The site on this target, an immunity MXAN-0049 domain-containing protein from Lysinibacillus, is chemically mixed. Acidic and basic side chains lie among tyrosines and backbone groups available for hydrogen bonding. A binder has to cover the aromatic surfaces while compensating the polar groups it takes out of water.

Target sequence: MKYYRLVEFYKRDVYFYQDDEKNQVTSYDLESRVSSYSLESVYYKVDKLDKYVNKYDVLPSVGAPLISLKMKNFLEEIANNSCEFFSAVIVDEKGEMNTDFFALNILAVSDCFDEQNSEYDMTANDPKKIGRITSIYFNYQKLGQEHIYRMSIRPSMIVVSETFVEGYRKNKLKGLLFAKEGSRLRPEFLD

The starting design, a 63-residue minibinder: SVKKLVPRLIRVAKMQIFDKETFEKAIKLIQKLAASKDPEEQERIKEQLLELDYEVFAPVILN

This is the structural model for those sequences.
């Protein structure tokens, strides 16, 4: 079964930022630390809430991914043991609030990065440490039991099964693209 | 354009920065850059990102 890397897609040039001042955990903690938490709500900031926000099932974020109820229900069906969810509160610069979204914390982790076939630099300071990654292939011996994983070498990078992609499309969810193995990780991602 | 640059900066930070303090400093600088309307301040913030992690941010800022 093929696997893909998740890429967030949103037509506007905005990001939803986990609010360091209002939350018990930081954006790093929910994006990269890979730990279970007990949180009542996760607060996010954005410059402006508009009427298009609720047309998406995944919003581009810093910190925990922001997902709709529809996306949460899909994840509960396909990845029940791999995810935890928290209520999200999004506040814009005018103080308007949106509470229709959830913060996603993916707990499944796989050492699925294929060092032999992937492209990357080593760090200048530590020749044993992988630096910038420019393309990703997967070690399939580390995949298959779950439909969604964090990559252990880069826990902010999310890998999903072909079954996940098919279910995502069948449910007509919006906000993600799926990168094939070997596709380049480019600095100019949106143009 | 700063608006087109910000999503690219966030993406490379999320993909390539593994140290918690460096990541959090980068995100604060990127948020400040996104909010800035002063070209001189924008250039200073870009320089601060380069000082923070040249290997990660140079391909985005300088290209």
């Amino acid at each position: 079964m093929k696997y893909y890397r998740l890429v967030e897609f949103y037509k506007r040039d905005v990001y939803f930022y986990q609010d360091d001042e209002k939350n018990q955990v930081t954006s790093y903690d929910l994006e990269s630390r890979v730990s279970s938490y007990s949180l009542e709500s996760v607060y996010y900031k954005v410059d402006k809430l508009d009427k298009y926000v609720n047309k998406y099932d995944v919003l581009p974020s810093v910190g925990a991914p922001l997902i709709s109820l529809k996306m949460k229900n899909f994840l509960e069906e396909i990845a029940n043991n791999s995810c935890e969810f928290f209520s999200a509160v999004i506040v814009d610069e005018k103080g308007e609030m949106n509470t229709d979204f959830f913060a996603l914390n993916i707990l499944a982790v796989s050492d699925c990065f294929d060092e032999q076939n992937s492209e990357y630099d080593m760090t200048a300071n530590d020749p044993k440490k992988i630096g910038r990654i420019t393309s990703i292939y997967f070690n399939y011996q580390k995949l298959g039991q779950e439909h969604i994983y964090r990559m252990s070498i880069r826990p902010s990078m999310i890998v999903v099964s072909e079954t996940f992609v098919e279910g995502y499309r069948k449910n007509k969810l919006k906000g993600l693209l799926f990168a094939k193995e070997g596709s380049r990780l480019r600095p100019e991602f949106l143009d | 354009s700063v608006k087109k640059l910000v999503p690219r900066l966030i993406r490379v930070a999320k993909m390539q920065i593994f140290d918690k303090e460096t990541f959090e400093k980068a995100i604060k600088l990127i948020q400040k850059l996104a909010a800035s309307k002063d070209p001189e301040e924008q250039e200073r913030i870009k320089e601060q990102l380069l000082e923070l992690d040249y290997e990660v941010f140079a391909p985005v800022i300088l290209n």

All structures and outcomes here are a model's predictions, and real binding may differ. The starting design meets the target mainly through its first two helices and the loop between them. Each mutant is made from, and compared with, the best design so far, called the reference. Mutations always refer to the binder and are carried forward only when the mutant ranks better.

## Mutant 1: positions 8, 16 and 59

R8H, Q16K and P59A together rank far worse. In the reference, binder R8 rests against target P187 and E188, while binder Q16 lies along target R132 and hydrogen-bonds to the backbone of I133. Binder P59 only grazes R132. A lysine beside that arginine could be repelled, but the model cannot place this mutant reliably, so the cause stays open.

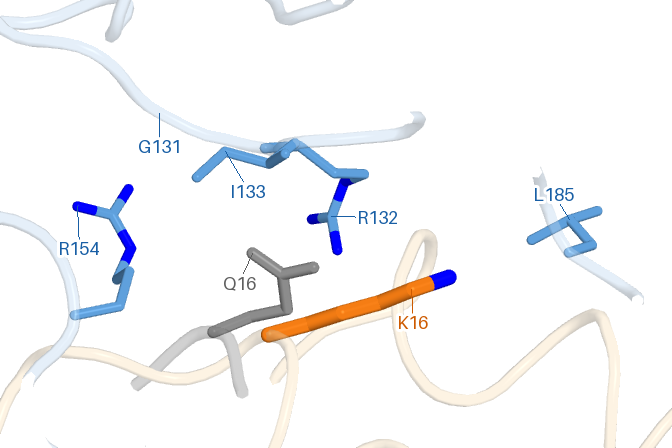
Q16K beside target R132, I133 and R154, with the old side chain in gray, the new one in orange and target residues in blue. Dashes in these pictures mark polar contacts in a single prediction; the text counts only contacts that most of the models share.

## Mutant 2: positions 12, 15 and 18

The combination of V12A, M15E and F18Q ranks better and becomes the reference. On helix 1, binder E15 keeps methionine's contact with target M157, gives up L185 and forms a salt bridge with R5. In the loop, binder Q18 retains the backbone hydrogen bond to target Y28 and adds hydrogen bonds to R154 and the I130 backbone. V12A removes only a marginal contact. Polar side chains plausibly suit this basic region, though the mutations cannot be credited separately.

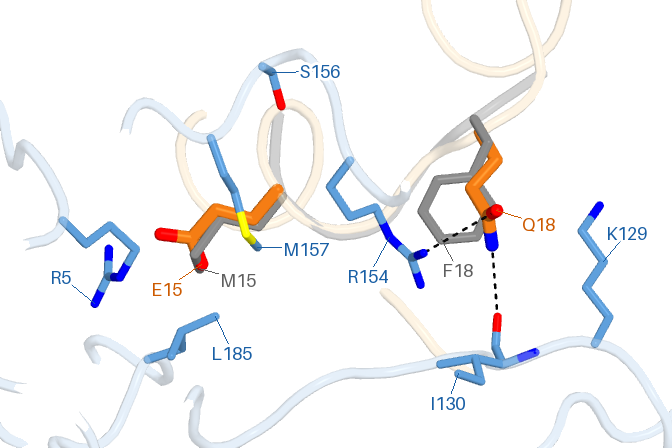
M15E and F18Q among target R5, K129, I130, R154 and M157.

## Mutant 3: position 10

I10V ranks better and is carried forward. One methylene smaller, this helix 1 side chain still sits against target Y15 and Y17 but no longer reaches V62. The salt bridge from binder E15 to target R5 also drops out. Lost contacts do not explain a gain, although valine may let the helix settle more comfortably.

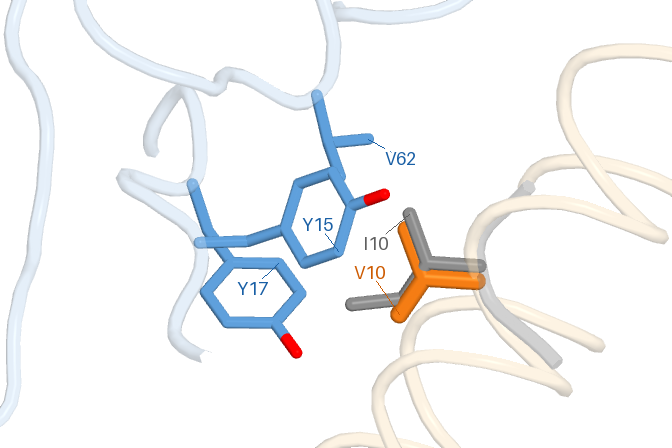
I10V with target Y15, Y17 and V62.

## Mutant 4: positions 6, 15 and 23

With V6E, E15R and F23L, the design ranks worse. Binder E6 gains a hydrogen bond to target Y17, and binder R15 gains one to the backbone of target R186, but R15 also brings positive charge near target R5. On helix 2, binder L23 keeps only target Y28, where phenylalanine also covered S27 and V62. Binder K14 loses its salt bridge to target E8. Repulsion and thinner packing may outweigh the additions.

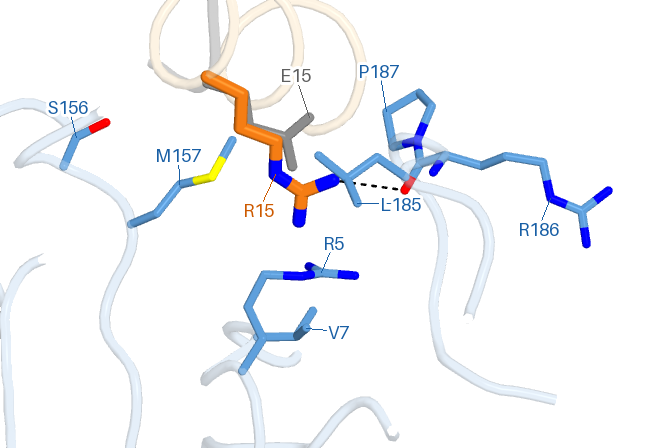
E15R near target R5, M157 and R186.

## Mutant 5: positions 14, 16 and 20

K14R, Q16V and K20N are jointly predicted to be damaging. Binder R14 preserves lysine's salt bridges to target E8 and E31. Binder V16, however, loses the hydrogen bond to the target's I133 backbone and scarcely reaches R132, and binder N20 gives up the salt bridge to target D29. The visible losses thus point toward positions 16 and 20.

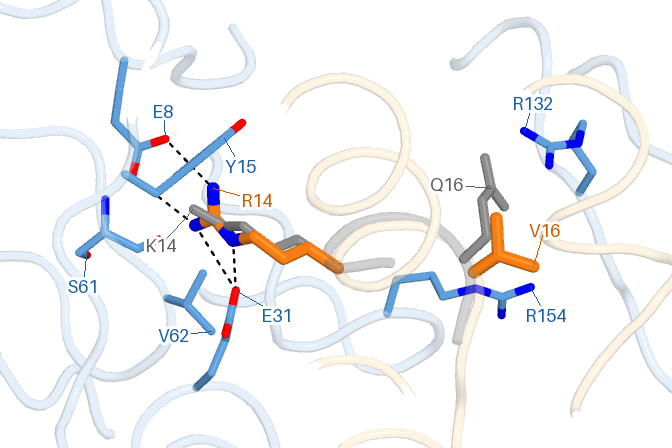
K14R and Q16V with target E8, E31, S61, R132 and R154.

## Mutant 6: position 14

K14G ranks far worse. From helix 1, the binder's lysine bridges target E8 and E31 and hydrogen-bonds to the backbone of S61. Glycine keeps only the main-chain hydrogen bond to target S156. The large penalty probably reflects an acidic pocket left without its cation, perhaps compounded by glycine's tendency to loosen helices.

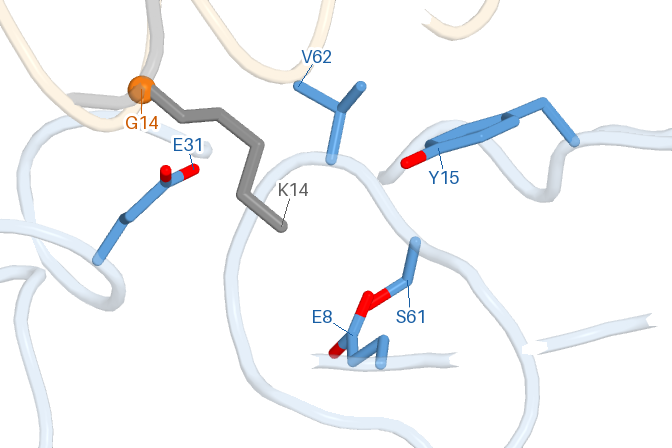
K14G with target E8, E31 and S61.

## Mutant 7: positions 8 and 27

Pairing R8T with I27W is predicted to be severely damaging. Binder T8 still touches target E188, but arginine's salt bridge to it is gone, as is the contact with P187. On helix 2, binder W27 meets the same target residues as isoleucine, Y17 and V62, while binder V10 slips off Y17. Crowding by the indole, the lost charge pair, or both could be responsible.

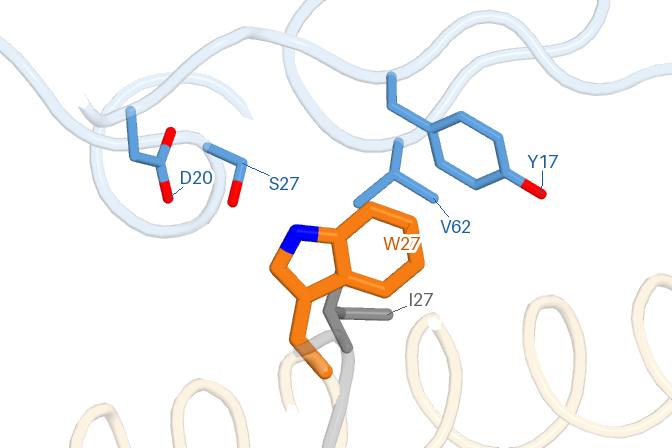
I27W beside target Y17 and V62.

## Mutant 8: position 60

V60Q is predicted to be tolerated, ranking about level with the reference, which stays in place. The binder's valine on helix 4 merely brushes target P187, and glutamine finds no lasting partner. This peripheral position seems to contribute little either way.

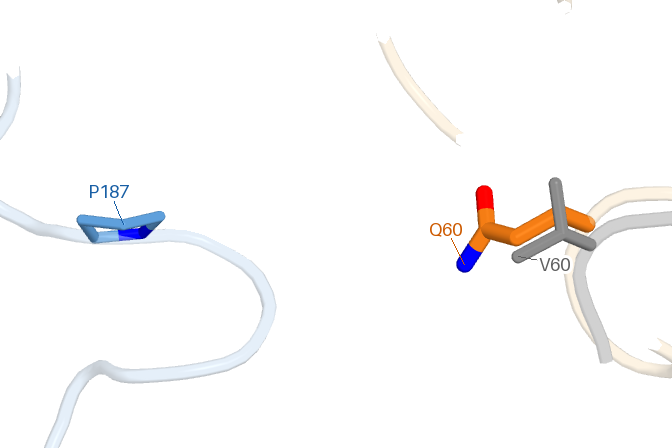
V60Q near target P187.

## Mutant 9: position 27

On its own, I27T ranks worse. The binder's isoleucine spans target Y17 and V62, whereas threonine reaches only V62. Shortening the side chain and adding a hydroxyl probably leaves this nonpolar patch less well covered. Taken with the tryptophan mutant, this suggests a preference for a medium-sized hydrophobic residue.

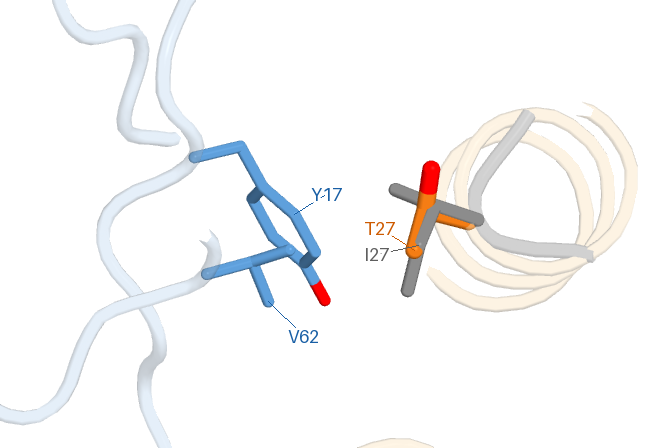
I27T with target Y17 and V62.

## Mutant 10: positions 20 and 24

The double mutant K20L, E24F ranks worse. Both new helix 2 side chains find surfaces to cover: binder L20 lies against target Y28, E31 and S32, and binder F24 against target S27, Y28 and V62. In exchange, the salt bridge to target D29 and the hydrogen bond to T26 disappear. Binder K14 also lets go of target E31, and binder Q18 loses its backbone bond to target Y28. The added hydrophobic bulk appears to disturb the neighbouring polar network.

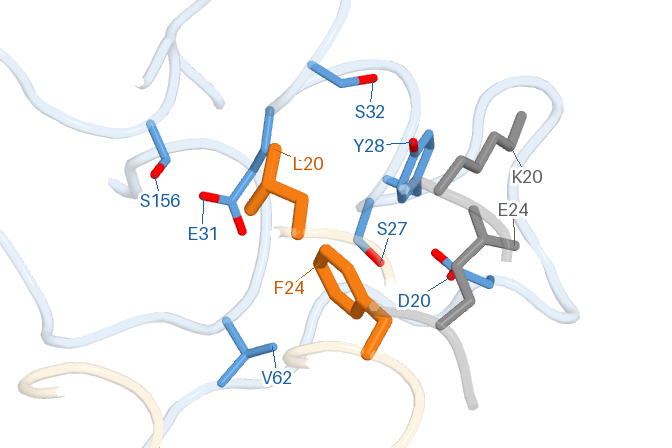
E24F and K20L among target S27, Y28, E31, S32 and V62.

## Mutant 11: position 14

K14R alone is predicted to be tolerated, with no real change in rank, so lysine stays. Arginine reproduces the salt bridges to target E8 and E31 and the hydrogen bond to the S61 backbone, and additionally touches Y15. The pocket seems to accept either long cation, which supports attributing the decline in mutant 5 to its other mutations.

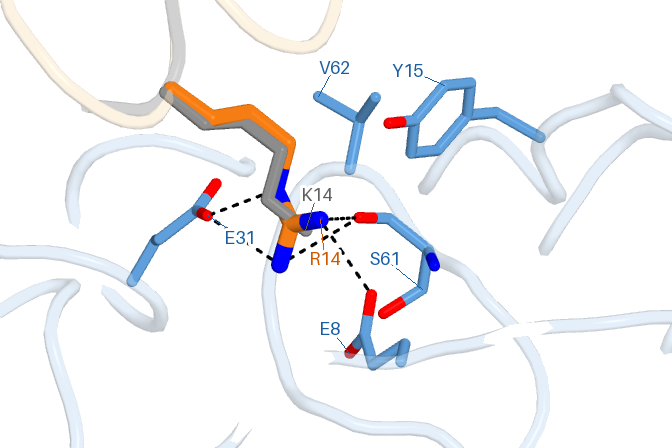
K14R with target E8, Y15, E31 and S61.

## Mutant 12: positions 23, 24 and 31

Changing helix 2 with F23Y, E24I and Q31V yields a design that ranks worse. Binder Y23 keeps the ring's contacts and adds a hydrogen bond to target E31, and binder V31 still touches target Y17. Binder I24 loses the hydrogen bond to target T26 and the contact with Y28. That is the clearest loss, though the new valine and isoleucine could also weaken the helix.

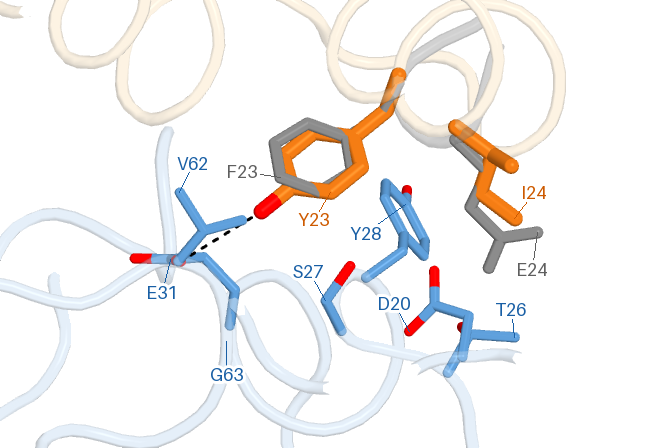
F23Y and E24I with target T26, S27, Y28, E31 and V62.

## Mutant 13: positions 16 and 19

Q16D with D19N is predicted to be advantageous, and this mutant becomes the reference. Binder D16 stays against target R132 but loses the hydrogen bond to the I133 backbone. Binder N19, like the aspartate before it, only skims target Y28. Elsewhere, binder Q18 picks up target K129, and binder E55 picks up target T123. An acid beside R132 may be electrostatically favorable, but no salt bridge appears, and either mutation could supply the gain.

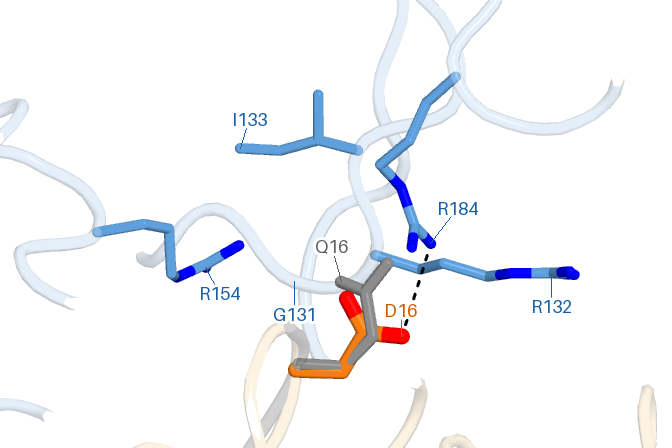
Q16D near target R132, I133 and R154.

## Mutant 14: positions 11 and 20

R11H plus K20E ranks worse. Binder H11 gains a hydrogen bond to target Y15, which arginine hardly touched. Reversing the charge at binder position 20 swaps its partners: lysine pairs with target D29 and sits near R33, while glutamate pairs with R33 and sits near D29. The exchange looks even, but binder Q18 and E24 lose their hydrogen bonds to target Y28 and T26 respectively, which may explain the decline.

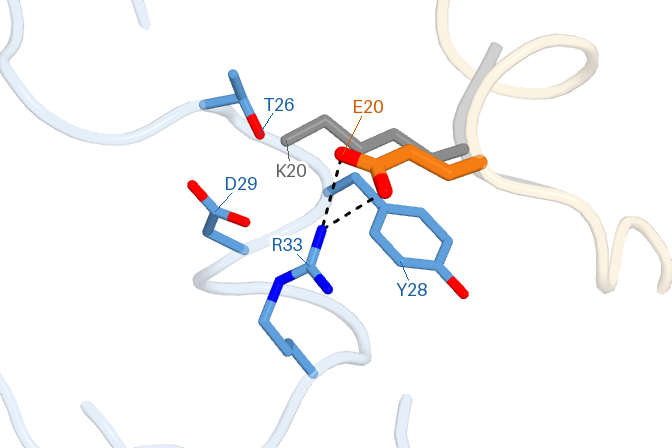
K20E with target Y28, D29 and R33.

## Mutant 15: position 19

The single mutation N19I ranks far worse, and the model finds no dependable arrangement for the complex. The binder's asparagine has only a glancing contact with target Y28, so direct contacts cannot account for this. Aspartate and asparagine often stabilize turns and cap helices, and isoleucine may upset the loop that presents binder Q18.

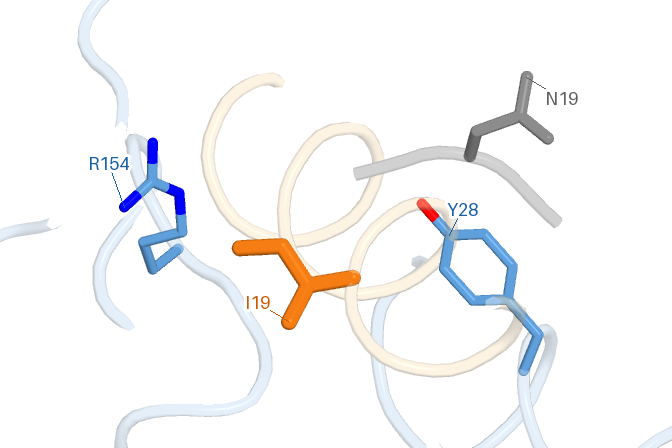
N19I laid onto the reference's pose, near target Y28 and R154.

## Mutant 16: positions 19 and 24

N19V combined with E24H is predicted to be highly damaging. Binder H24 looks well accommodated, keeping the hydrogen bond to target T26 and replacing a like-charge approach to target D20 with another hydrogen bond. Binder V19 remains at the fringe of target Y28. The contacts offer little explanation, but the isoleucine result makes a beta-branched residue in the loop the likelier cause.

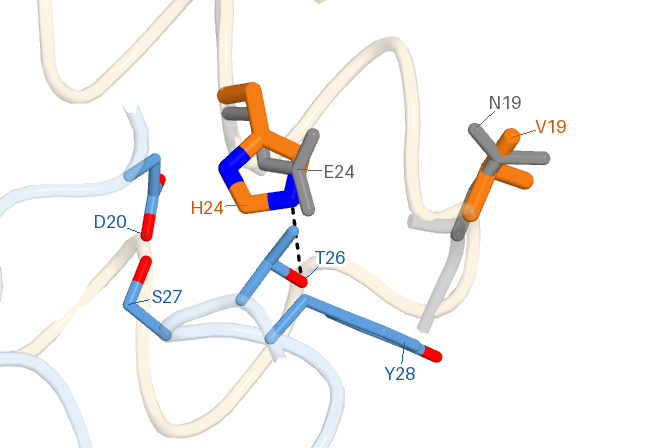
E24H and N19V with target D20, T26, S27 and Y28.

## Mutant 17: positions 7, 10 and 24

A mutant carrying P7S, V10F and E24R ranks far worse. Binder S7 adds target Y15 to its contact with D13. Binder F10 reaches target V62 as well as Y15 and Y17, but binder I27 loses Y17, suggesting crowding. Binder R24 holds no stable contact, forfeiting glutamate's interactions with target T26 and Y28. Both the bulk and this lost attachment could contribute.

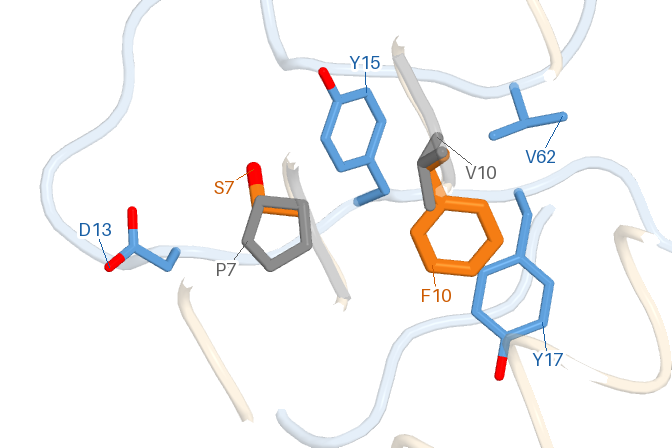
V10F and P7S with target D13, Y15, Y17 and V62.

## Mutant 18: positions 18, 23 and 24

Together, Q18H, F23I and E24Q rank far worse. Binder H18 still touches target R154 but loses the hydrogen bonds to Y28, I130 and R154. Binder I23 comes away from the target patch of S27, Y28, E31 and V62, and binder Q24 barely reaches target T26. Binder K14 also loses its salt bridge to target E8. The loop and helix 2 seem to release their hold together.

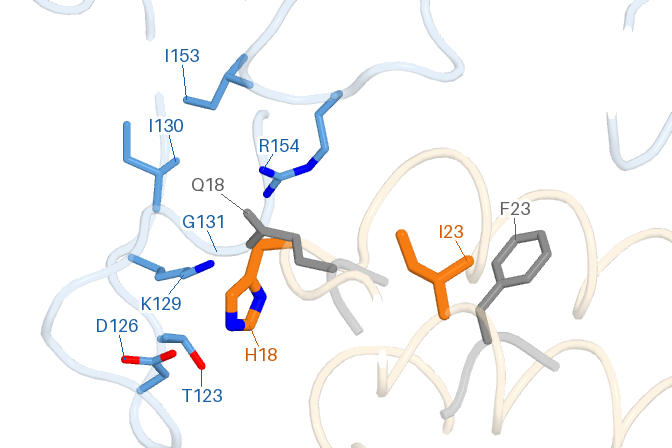
Q18H and F23I, with target K129, I130 and R154 drawn.

## What the predictions favor

The best design overall is mutant 13, carrying I10V, V12A, M15E, Q16D, F18Q and D19N. It ranks far better than the start, and its interface is predicted with confidence.

Final sequence: SVKKLVPRLVRAAKEDIQNKETFEKAIKLIQKLAASKDPEEQERIKEQLLELDYEVFAPVILN

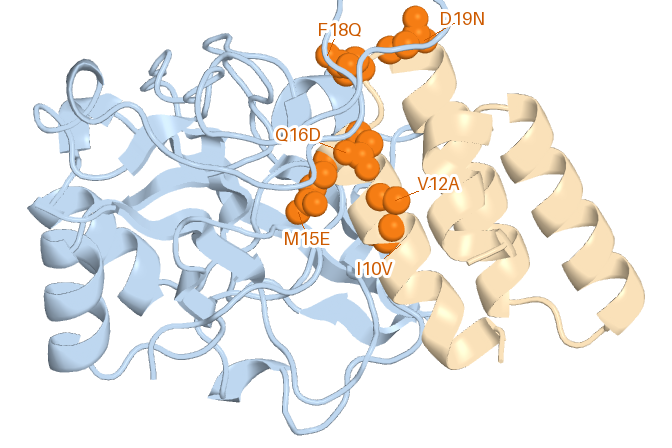
The final complex, with the target in pale blue, the binder in pale orange and the side chains that differ from the start as orange spheres.

The predictions favor a long cation, lysine or arginine, at binder position 14, bridging target E8 and E31. Around it, they favor nonpolar side chains of matched size: valine at 10 against target Y15 and Y17, phenylalanine at 23 over target Y28 and V62, and isoleucine at 27 against target Y17 and V62.

The target's basic region appears to suit acidic or polar partners, with binder E15 facing target R5, binder D16 beside target R132, and binder Q18 hydrogen-bonding to target R154 and the I130 backbone. These arrive in combinations, so their individual worth is uncertain. The same caution applies to keeping binder K20, paired with target D29, and binder E24, bonded to target T26. Position 19 hardly touches the target, yet seems to need a turn-friendly residue such as asparagine or aspartate.

The clearest things to avoid are removing the cation at 14, beta-branching at 19 and a small polar residue at 27. Mutants with large aromatics at 10 or 27, positive charge at 15 or 16, or aliphatic residues at 23 also rank worse, though always alongside other mutations. Here, additional contacts are no assurance of better predicted binding, particularly when they displace existing hydrogen bonds and salt bridges.